Designing a minibinder against a Bacteroidota endonuclease

The most distinctive residue at this site is a threonine on one of the target's strands, a polar side chain among largely hydrophobic neighbors. The target is an endonuclease from Bacteroidota, and the binder is a helical protein of 94 residues. All structures and binding effects here come from computation, with nothing measured at the bench.

Target sequence: MSEQQPYTVYALESESSGMLYIGFTEDVTRRLREHNAGKSKFTKGYRPWKLVYTEVVFGRKEARNREKFLKTSSGKKWLKEILKDGPIVQGIPASSADRE

Starting binder: MKEVLRQLLEEAYKFVEPYATEEQDRELQRLLERFREKIYRALDSPDEEERERGMRAFNQFHTGVLIAKIEIDDPEERRRKVRRLIRGLRRLLR

A model of the two together, with the target as the first chain:
């Protein structure tokens, strides 16, 4: 089987409420722009959204399964632990800044 | 995954290069190449922990680049993003 299509599984954090929104897409830049433009009924009430996490997953089914996990209580708890160190723009998680 | 990294590195460079000074451009090119080499080694490692650390660093870089691209088109903000990207790469390479 040829290498499957890459998808970005992403997390947005509402700047107004701190709520997490989880999705996946082939183009996260466009998707976030759509959310912040109010094009999604669920997300427009919690604008503005900031991108806080992405990971690349190969295959649409694999990306959907990962999205489903991150939407669970356990998945969101896992995300909040990862995000305590912040994204690369503001802070780098200790594991990535770990020694080499 | 290596092709995704290659495309991400090219995309990151193209996005920030117009706003980088010549000195920043040279440093950015060095940091991007070093990062590519680090991730390639980690992904090819037989050690699962090393592969996981590499994947986390890749995902953090991926997140940072996407955040830098997602914004209002403001030249001053893009210049700040050049500095943030260089700083982020330095941290990921330590």
């Amino acid at each position: 089987m040829s290498e499957q299509q890459p998808y970005t599984v992403y997390a947005l954090e509402s700047e107004s409420s701190g709520m997490l929104y989880i999705g996946f897409t082939e183009d996260v830049t466009r998707r976030l722009r759509e959310h912040n433009a109010g094009k999604s009924k669920f997300t427009k009430g919690y604008r503005p959204w900031k991108l806080v996490y992405t990971e690349v997953v190969f295959g649409r089914k694999e990306a959907r399964n990962r999205e489903k996990f991150l939407k669970t209580s356990s998945g969101k708890k896992w995300l909040k632990e990862i995000l305590k160190d912040g994204p690369i723009v503001q802070g780098i998680p200790a594991s990535s800044a770990d020694r080499e | 995954m290596k092709e995704v990294l290659r495309q991400l590195l090219e995309e990151a460079y193209k996005f920030v290069e117009p706003y980088a000074t010549e000195e920043q451009d040279r440093e950015l090119q060095r940091l991007l190449e070093r990062f590519r080499e680090k991730i390639y080694r980690a992904l090819d490692s037989p050690d699962e922990e090393e592969r996981e650390r590499g994947m986390r660093a890749f995902n953090q870089f991926h997140t940072g680049v996407l955040i830098a691209k997602i914004e209002i088109d403001d030249p001053e903000e893009r210049r700040r993003k050049v500095r943030r990207l260089i700083r982020g790469l330095r941290r990921l390479l330590r």

That threonine is target Thr54, and at the start binder His62 and Thr63, on helix 3, hydrogen bond to it. Binder helix 1 lies against target Pro6, Val56 and Phe58, while helix 4 meets the target loop around Val89. Each trial mutates the current lead, initially this starting design. Residues belong to the binder unless marked as the target's.

Swap in Met1Phe, Lys38Phe and Arg91Asn for trial 1, and the binder is predicted to end up weaker. At the N terminus, Met1 reaches target Val56 and Phe58, but the more rigid phenylalanine keeps only Phe58. Asn91 gives up the arginine's faint contact with target Gln90 to Ile92, and position 38 stays off the interface. Either loss could matter, and the starting design remains the lead.

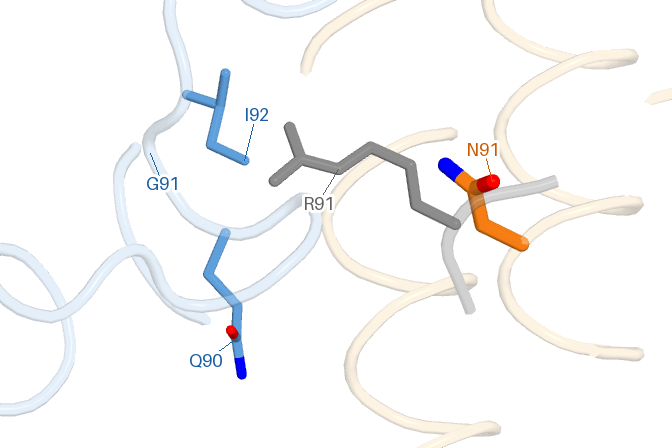
Arg91Asn near target Gln90, Gly91 and Ile92, with the old side chain gray, the new one orange and target residues blue. Only one of the repeated predictions is pictured each time, with dashes for its possible hydrogen bonds; some don't hold up in repeat predictions, and the text doesn't count them.

With Phe61Leu, His62Arg and Glu71Gln in place for trial 2, the binder is expected to outperform the current lead. Arg62 trades the histidine's hydrogen bond to target Thr54 for one to Thr8, still leaning on target Val56. Its long stem and polar tip plausibly suit that mixed surface. Positions 61 and 71 make no lasting contact, and the binder shifts, costing Thr63 its backbone bond to target Thr54. The credit can't be divided, and all three mutations carry forward.

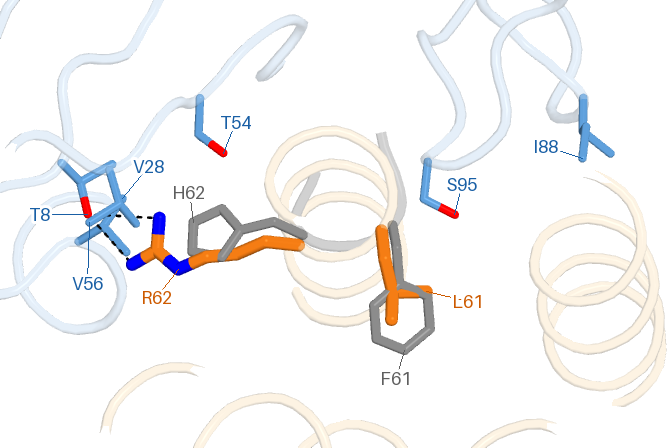
His62Arg and Phe61Leu with target Thr8, Thr54 and Val56.

For trial 3, the prediction on Arg56Tyr, Arg62Leu and Arg84Val is affinity-neutral. Tyr56 finds new contact with target Trp78 and Ile82, and in the shifted complex Gln71 reaches target Lys50 and Leu51. Against that, Leu62 cannot hydrogen bond to target Thr8, and the short Val84 only grazes target Val89. Gains and losses may cancel, and the lead is unchanged.

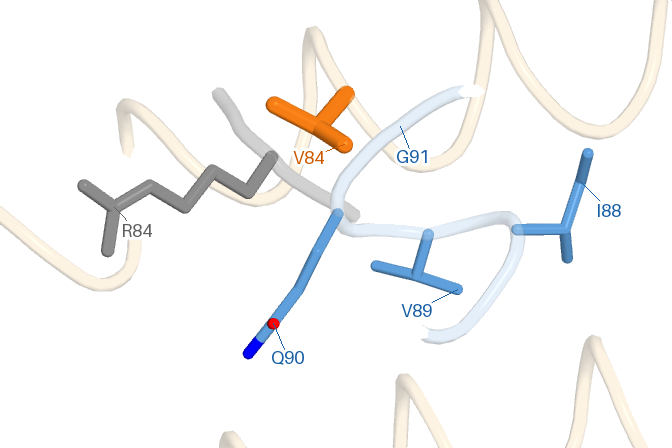
Arg84Val beside target Ile88, Val89, Gln90 and Gly91.

Trial 4 swaps in Tyr40Phe alone, and the modelled binder comes out stronger. Neither residue makes steady target contact from this spot on helix 2, so removing the hydroxyl presumably acts indirectly. The binder resettles, with Gln71 resting on target Lys50 and hydrogen bonding to the backbone of target Leu51, while Arg62 lies less closely against target Thr8. Phe40 joins the lead.

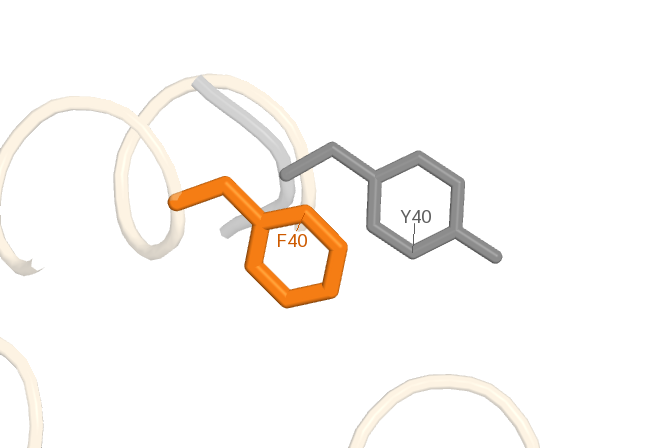
Tyr40Phe, with no target residue near enough to draw.

With Ile67Glu in place in trial 5, the binder is predicted to fall far short of the current lead. Both side chains touch target Leu51, but glutamate brings a charge to a hydrophobic surface, probably at a high cost in lost hydration. The binder moves, and Gln71 loses its bond to the target backbone. Ile67 stays.

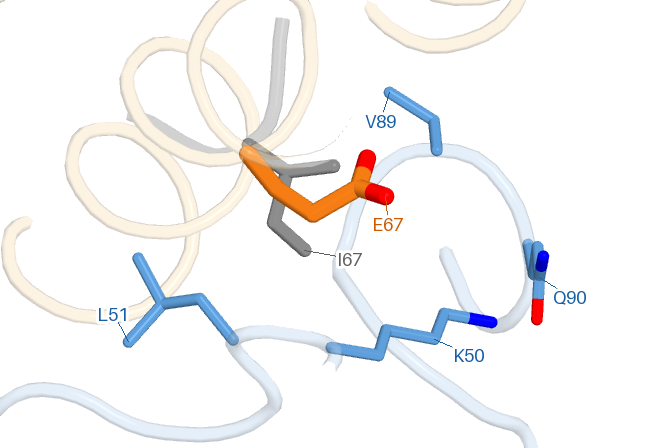
Ile67Glu near target Lys50 and Leu51.

In trial 6, Val4Ala is computed to be strongly affinity-reducing. Val4, on helix 1, nestles against target Pro6 and Phe58, and alanine appears too short to hold either. As the binder shifts, Leu85 also leaves target Val89, and a new bond from Arg62 to target Thr54 does not compensate. Val4 is kept.

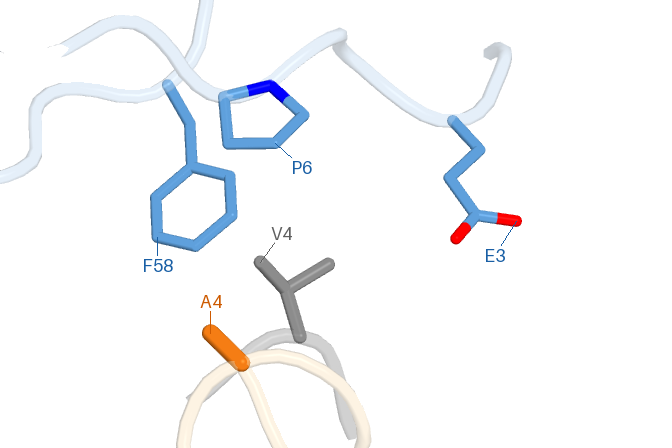
Val4Ala with target Glu3, Pro6 and Phe58.

Swap in Gln71Val, Arg84Tyr and Gly88Tyr for trial 7, and the expected result is a much weaker binder. The tyrosines on helix 4 do find partners, Tyr84 at target Gly91 and Ile92 and Tyr88 at target Pro87. But Val71 has no amide to bond with the target Leu51 backbone, Leu66 slips off target Val28, and Leu85 slips off target Val89. The new contacts seem a poor exchange, and none of these mutations is retained.

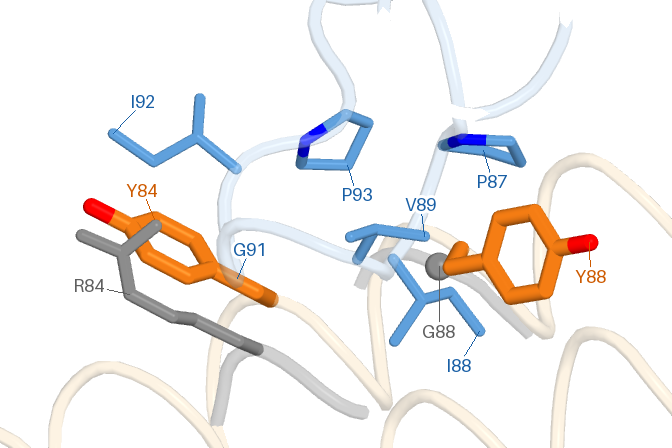
Arg84Tyr and Gly88Tyr along the target loop from Pro87 to Pro93.

With Arg53Asn, Leu61Arg and Leu85Ser in trial 8, the binder is predicted to do far worse than the current lead. No reliable bound arrangement emerges, so the new contacts are unknown. Of the original residues only Leu85 holds the target, at Val89, and serine is a small, polar substitute. A charge at 61 might also disturb the binder's fold. The lead stands.

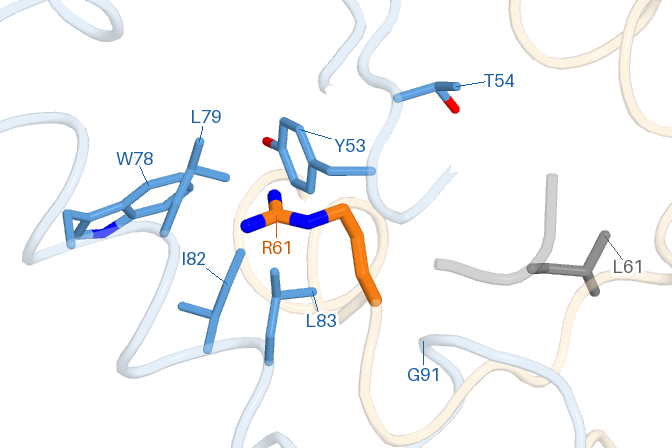
Leu61Arg superimposed on the earlier design's complex, near target Tyr53, Trp78 and Ile82.

Trial 9 combines Arg53Thr, Thr63Ile and Arg91Glu, with a large predicted drop in affinity. Thr63 lies against target Tyr53 and hydrogen bonds to both the side chain and backbone of target Thr54. Isoleucine touches the same residues but has no hydroxyl, which likely leaves those polar groups covered and unpaired. Positions 53 and 91 have little or no target contact, so 63 is the main suspect. The set is dropped.

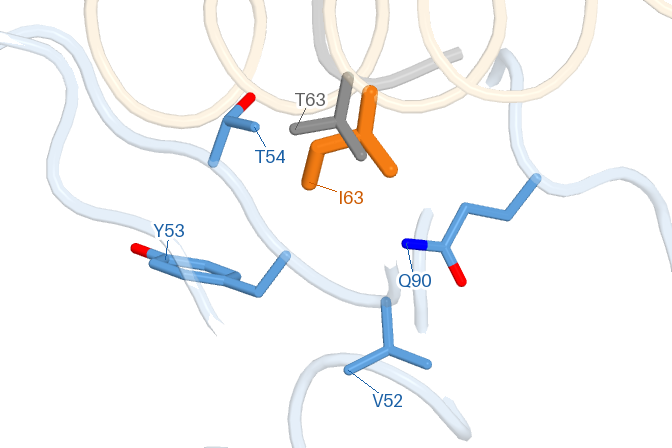
Thr63Ile beside target Val52, Tyr53 and Thr54.

Swap in Asn59Gln for trial 10, and the binder is modelled as far weaker. Asn59, on helix 3, sits against target Glu55 and hydrogen bonds to the backbone of target Val56. With glutamine, the binder cannot be placed with any certainty. The amide is the same but sits a methylene farther out, which suggests that reach matters greatly here. Asn59 stays.

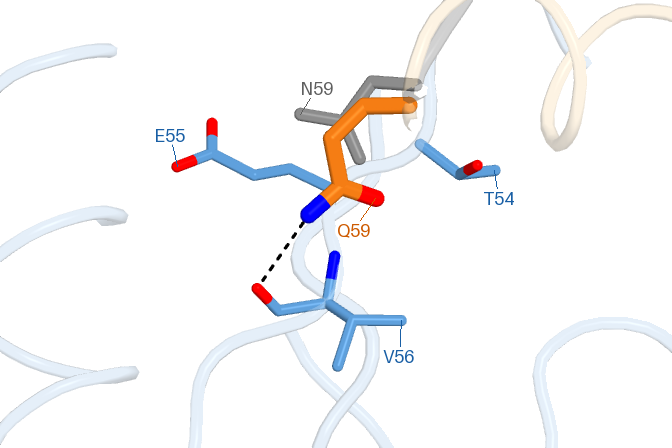
Asn59Gln with target Thr54, Glu55 and Val56.

With Ile67Ala in trial 11, the binder is expected to underperform the current lead. Alanine hardly reaches target Leu51. The binder shifts, bringing Phe15 to target Thr29 and Arg33 but loosening Leu66, Ile70 and Gln71. The penalty is milder than with glutamate, as one would expect if this spot wants hydrophobic bulk and tolerates a gap better than a charge. Isoleucine is again kept.

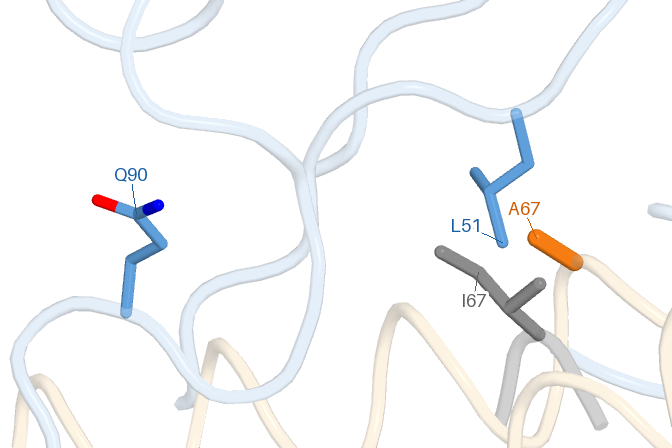
Ile67Ala near target Leu51 and Gln90.

For Gln71Ile, Arg84Leu and Gly88Trp in trial 12, the forecast is sharply reduced affinity. There is no trustworthy complex to inspect. As in trial 7, position 71 loses the amide that bonds to target Leu51 while a large ring replaces Gly88, and either could be responsible. The lead is unchanged.

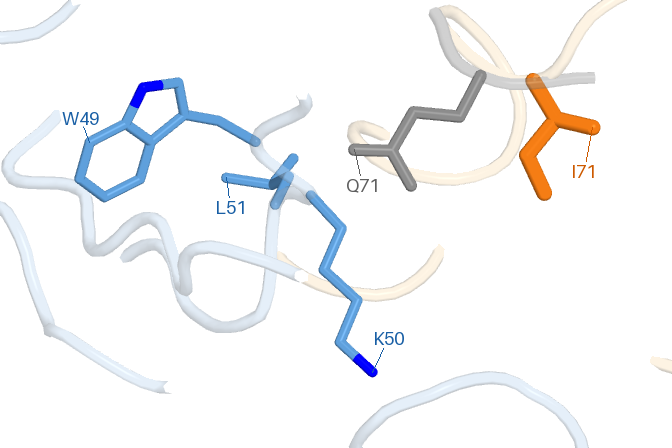
Gln71Ile overlaid on the earlier design's complex, with target Trp49, Lys50 and Leu51.

Trial 13 swaps in Arg62Tyr, giving a weaker binder in the prediction. The hydrogen bond to target Thr8 disappears, the binder moves, and tyrosine finds no stable partner. A stiff ring probably cannot follow arginine's path, though the even result with leucine in trial 3 suggests that losing this bond can be offset. Arg62 remains.

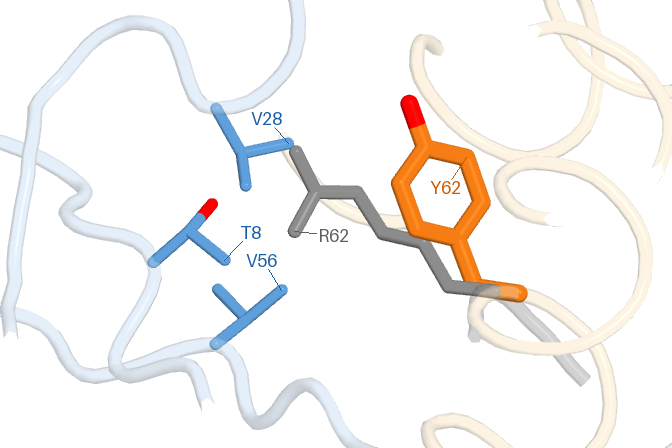
Arg62Tyr near target Thr8, Val28 and Val56.

With Leu61Phe, Ile70Phe and Lys81Phe in trial 14, the binder is predicted to beat the current lead. Phe70 meets target Thr29 and Leu32 as isoleucine does, but offers that helix a broader face. Phe81 settles on target Val89, where lysine has no steady contact, and the restored Phe61 brushes target Ile88. The binder shifts, and better hydrophobic coverage is a reasonable explanation, though no ring is tested alone. All three enter the lead.

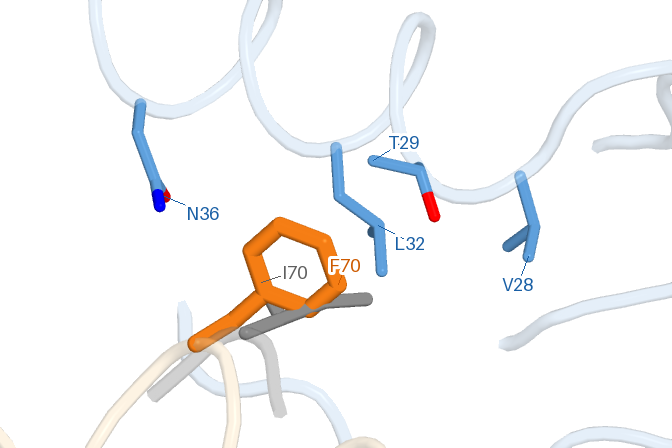
Ile70Phe beside target Val28, Thr29, Leu32 and Asn36.

In trial 15, Val65Ala, Phe70Ile and Gln71Leu are together modelled as affinity-reducing. Ile70 keeps target Leu32 but loses Thr29, and Leu71 abandons target Lys50 and Leu51, backbone bond included. Position 65 is off the interface. Added contacts elsewhere, such as Leu5 on target Phe58, apparently fail to make up for this, so the lead holds.

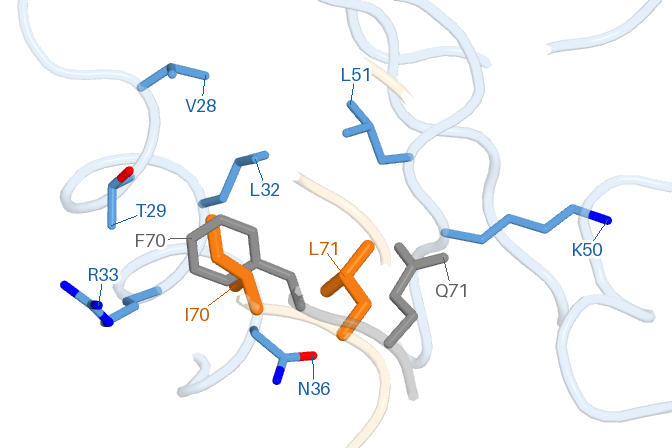
Phe70Ile and Gln71Leu with target Thr29, Leu32, Lys50 and Leu51.

Swap in Thr63Ser, Leu66Asp and Arg84Leu for trial 16, and computed binding is much weaker. Ser63 still bonds to the backbone of target Thr54, but loses that residue's side-chain bond and the contact with target Tyr53. Asp66 bonds to target Thr54 yet gives up target Val28, putting a charge in a probably unwelcoming hydrophobic spot. Leu84 gains target Pro93, but the set is discarded.

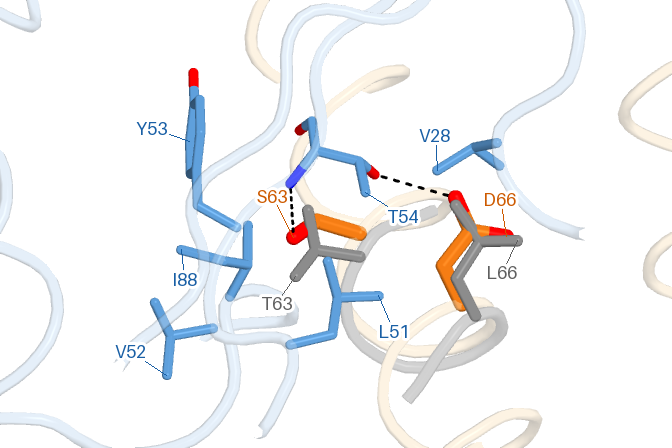
Thr63Ser and Leu66Asp near target Val28, Tyr53 and Thr54.

With Phe35Tyr, Ala57Trp and Gln60His in trial 17, the binder is expected to roughly match the current lead. Tyr35 loses the phenylalanine's contact with target Ile88, His60 meets target Gly91 instead of Pro87, and Trp57 only skims target Pro93. This target loop may be adaptable enough to accept such exchanges. The lead stays as it is.

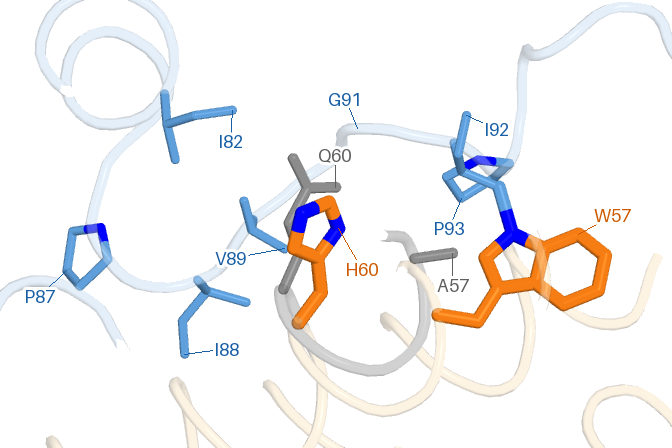
Gln60His and Ala57Trp near target Pro87, Ile88, Gly91 and Pro93.

For trial 18, Arg62His, Leu66Ile and Phe70Ile are predicted to be strongly affinity-reducing. His62 loses the bond to target Thr8 and scarcely reaches target Val56. Both isoleucines keep their predecessors' partners, and Ile66 adds target Leu51, but the binder shifts, pulling Gln71 off target Lys50 and Leu85 off target Val89. These contacts only partly explain so large a drop, and the mutations are not kept.

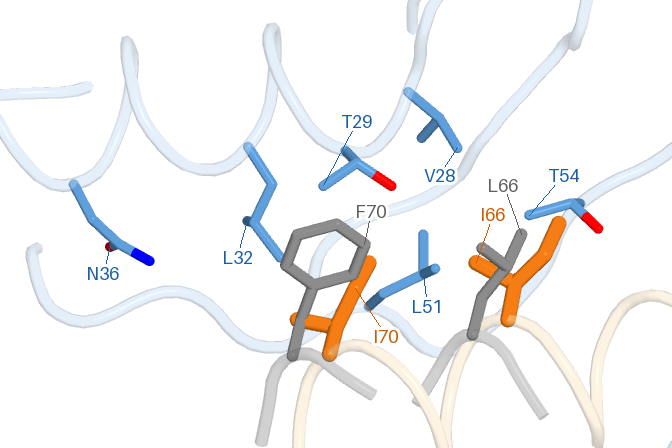
Phe70Ile and Leu66Ile with target Val28, Thr29, Leu32 and Leu51.

The best design overall is the one from trial 14, carrying Tyr40Phe, His62Arg, Ile70Phe, Glu71Gln and Lys81Phe relative to the start. It is predicted to bind far better than the starting design, with a confidently modelled interface.

Final binder: MKEVLRQLLEEAYKFVEPYATEEQDRELQRLLERFREKIFRALDSPDEEERERGMRAFNQFRTGVLIAKFQIDDPEERRRFVRRLIRGLRRLLR

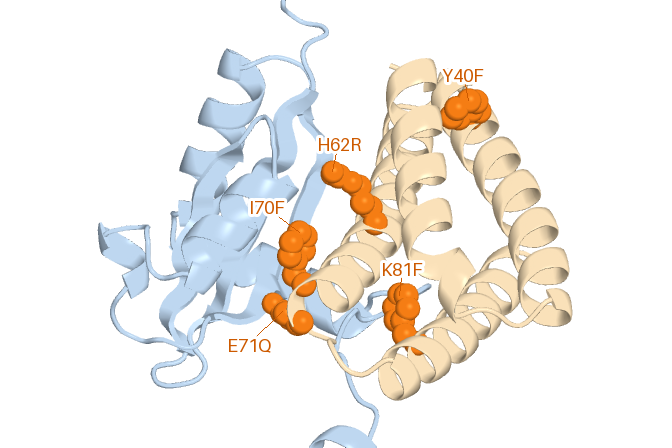
The whole final complex, with the target pale blue, the binder pale orange and side chains that differ from the start as orange spheres.

The predictions favor a binder whose helix 3 presents well-fitted polar groups to the target's strands: Asn59 to the backbone of target Val56, Thr63 to target Thr54, Gln71 to the backbone of target Leu51 and, less strictly, Arg62 to target Thr8. Around them they favor hydrophobic side chains, with Val4 on target Pro6 and Phe58, Leu66 on target Val28, Ile67 on target Leu51, Phe70 on target Thr29 and Leu32, and Phe81 and Leu85 on target Val89. Off the interface, they prefer phenylalanine to tyrosine at 40.

The clearest things to avoid, judging by single mutations, are shrinking 4 or 67, putting glutamate at 67, lengthening 59 and placing tyrosine at 62. Combined mutations also argue, less directly, against replacing Thr63, putting aliphatic residues at 71, making 66 or 85 polar and adding a large ring at 88.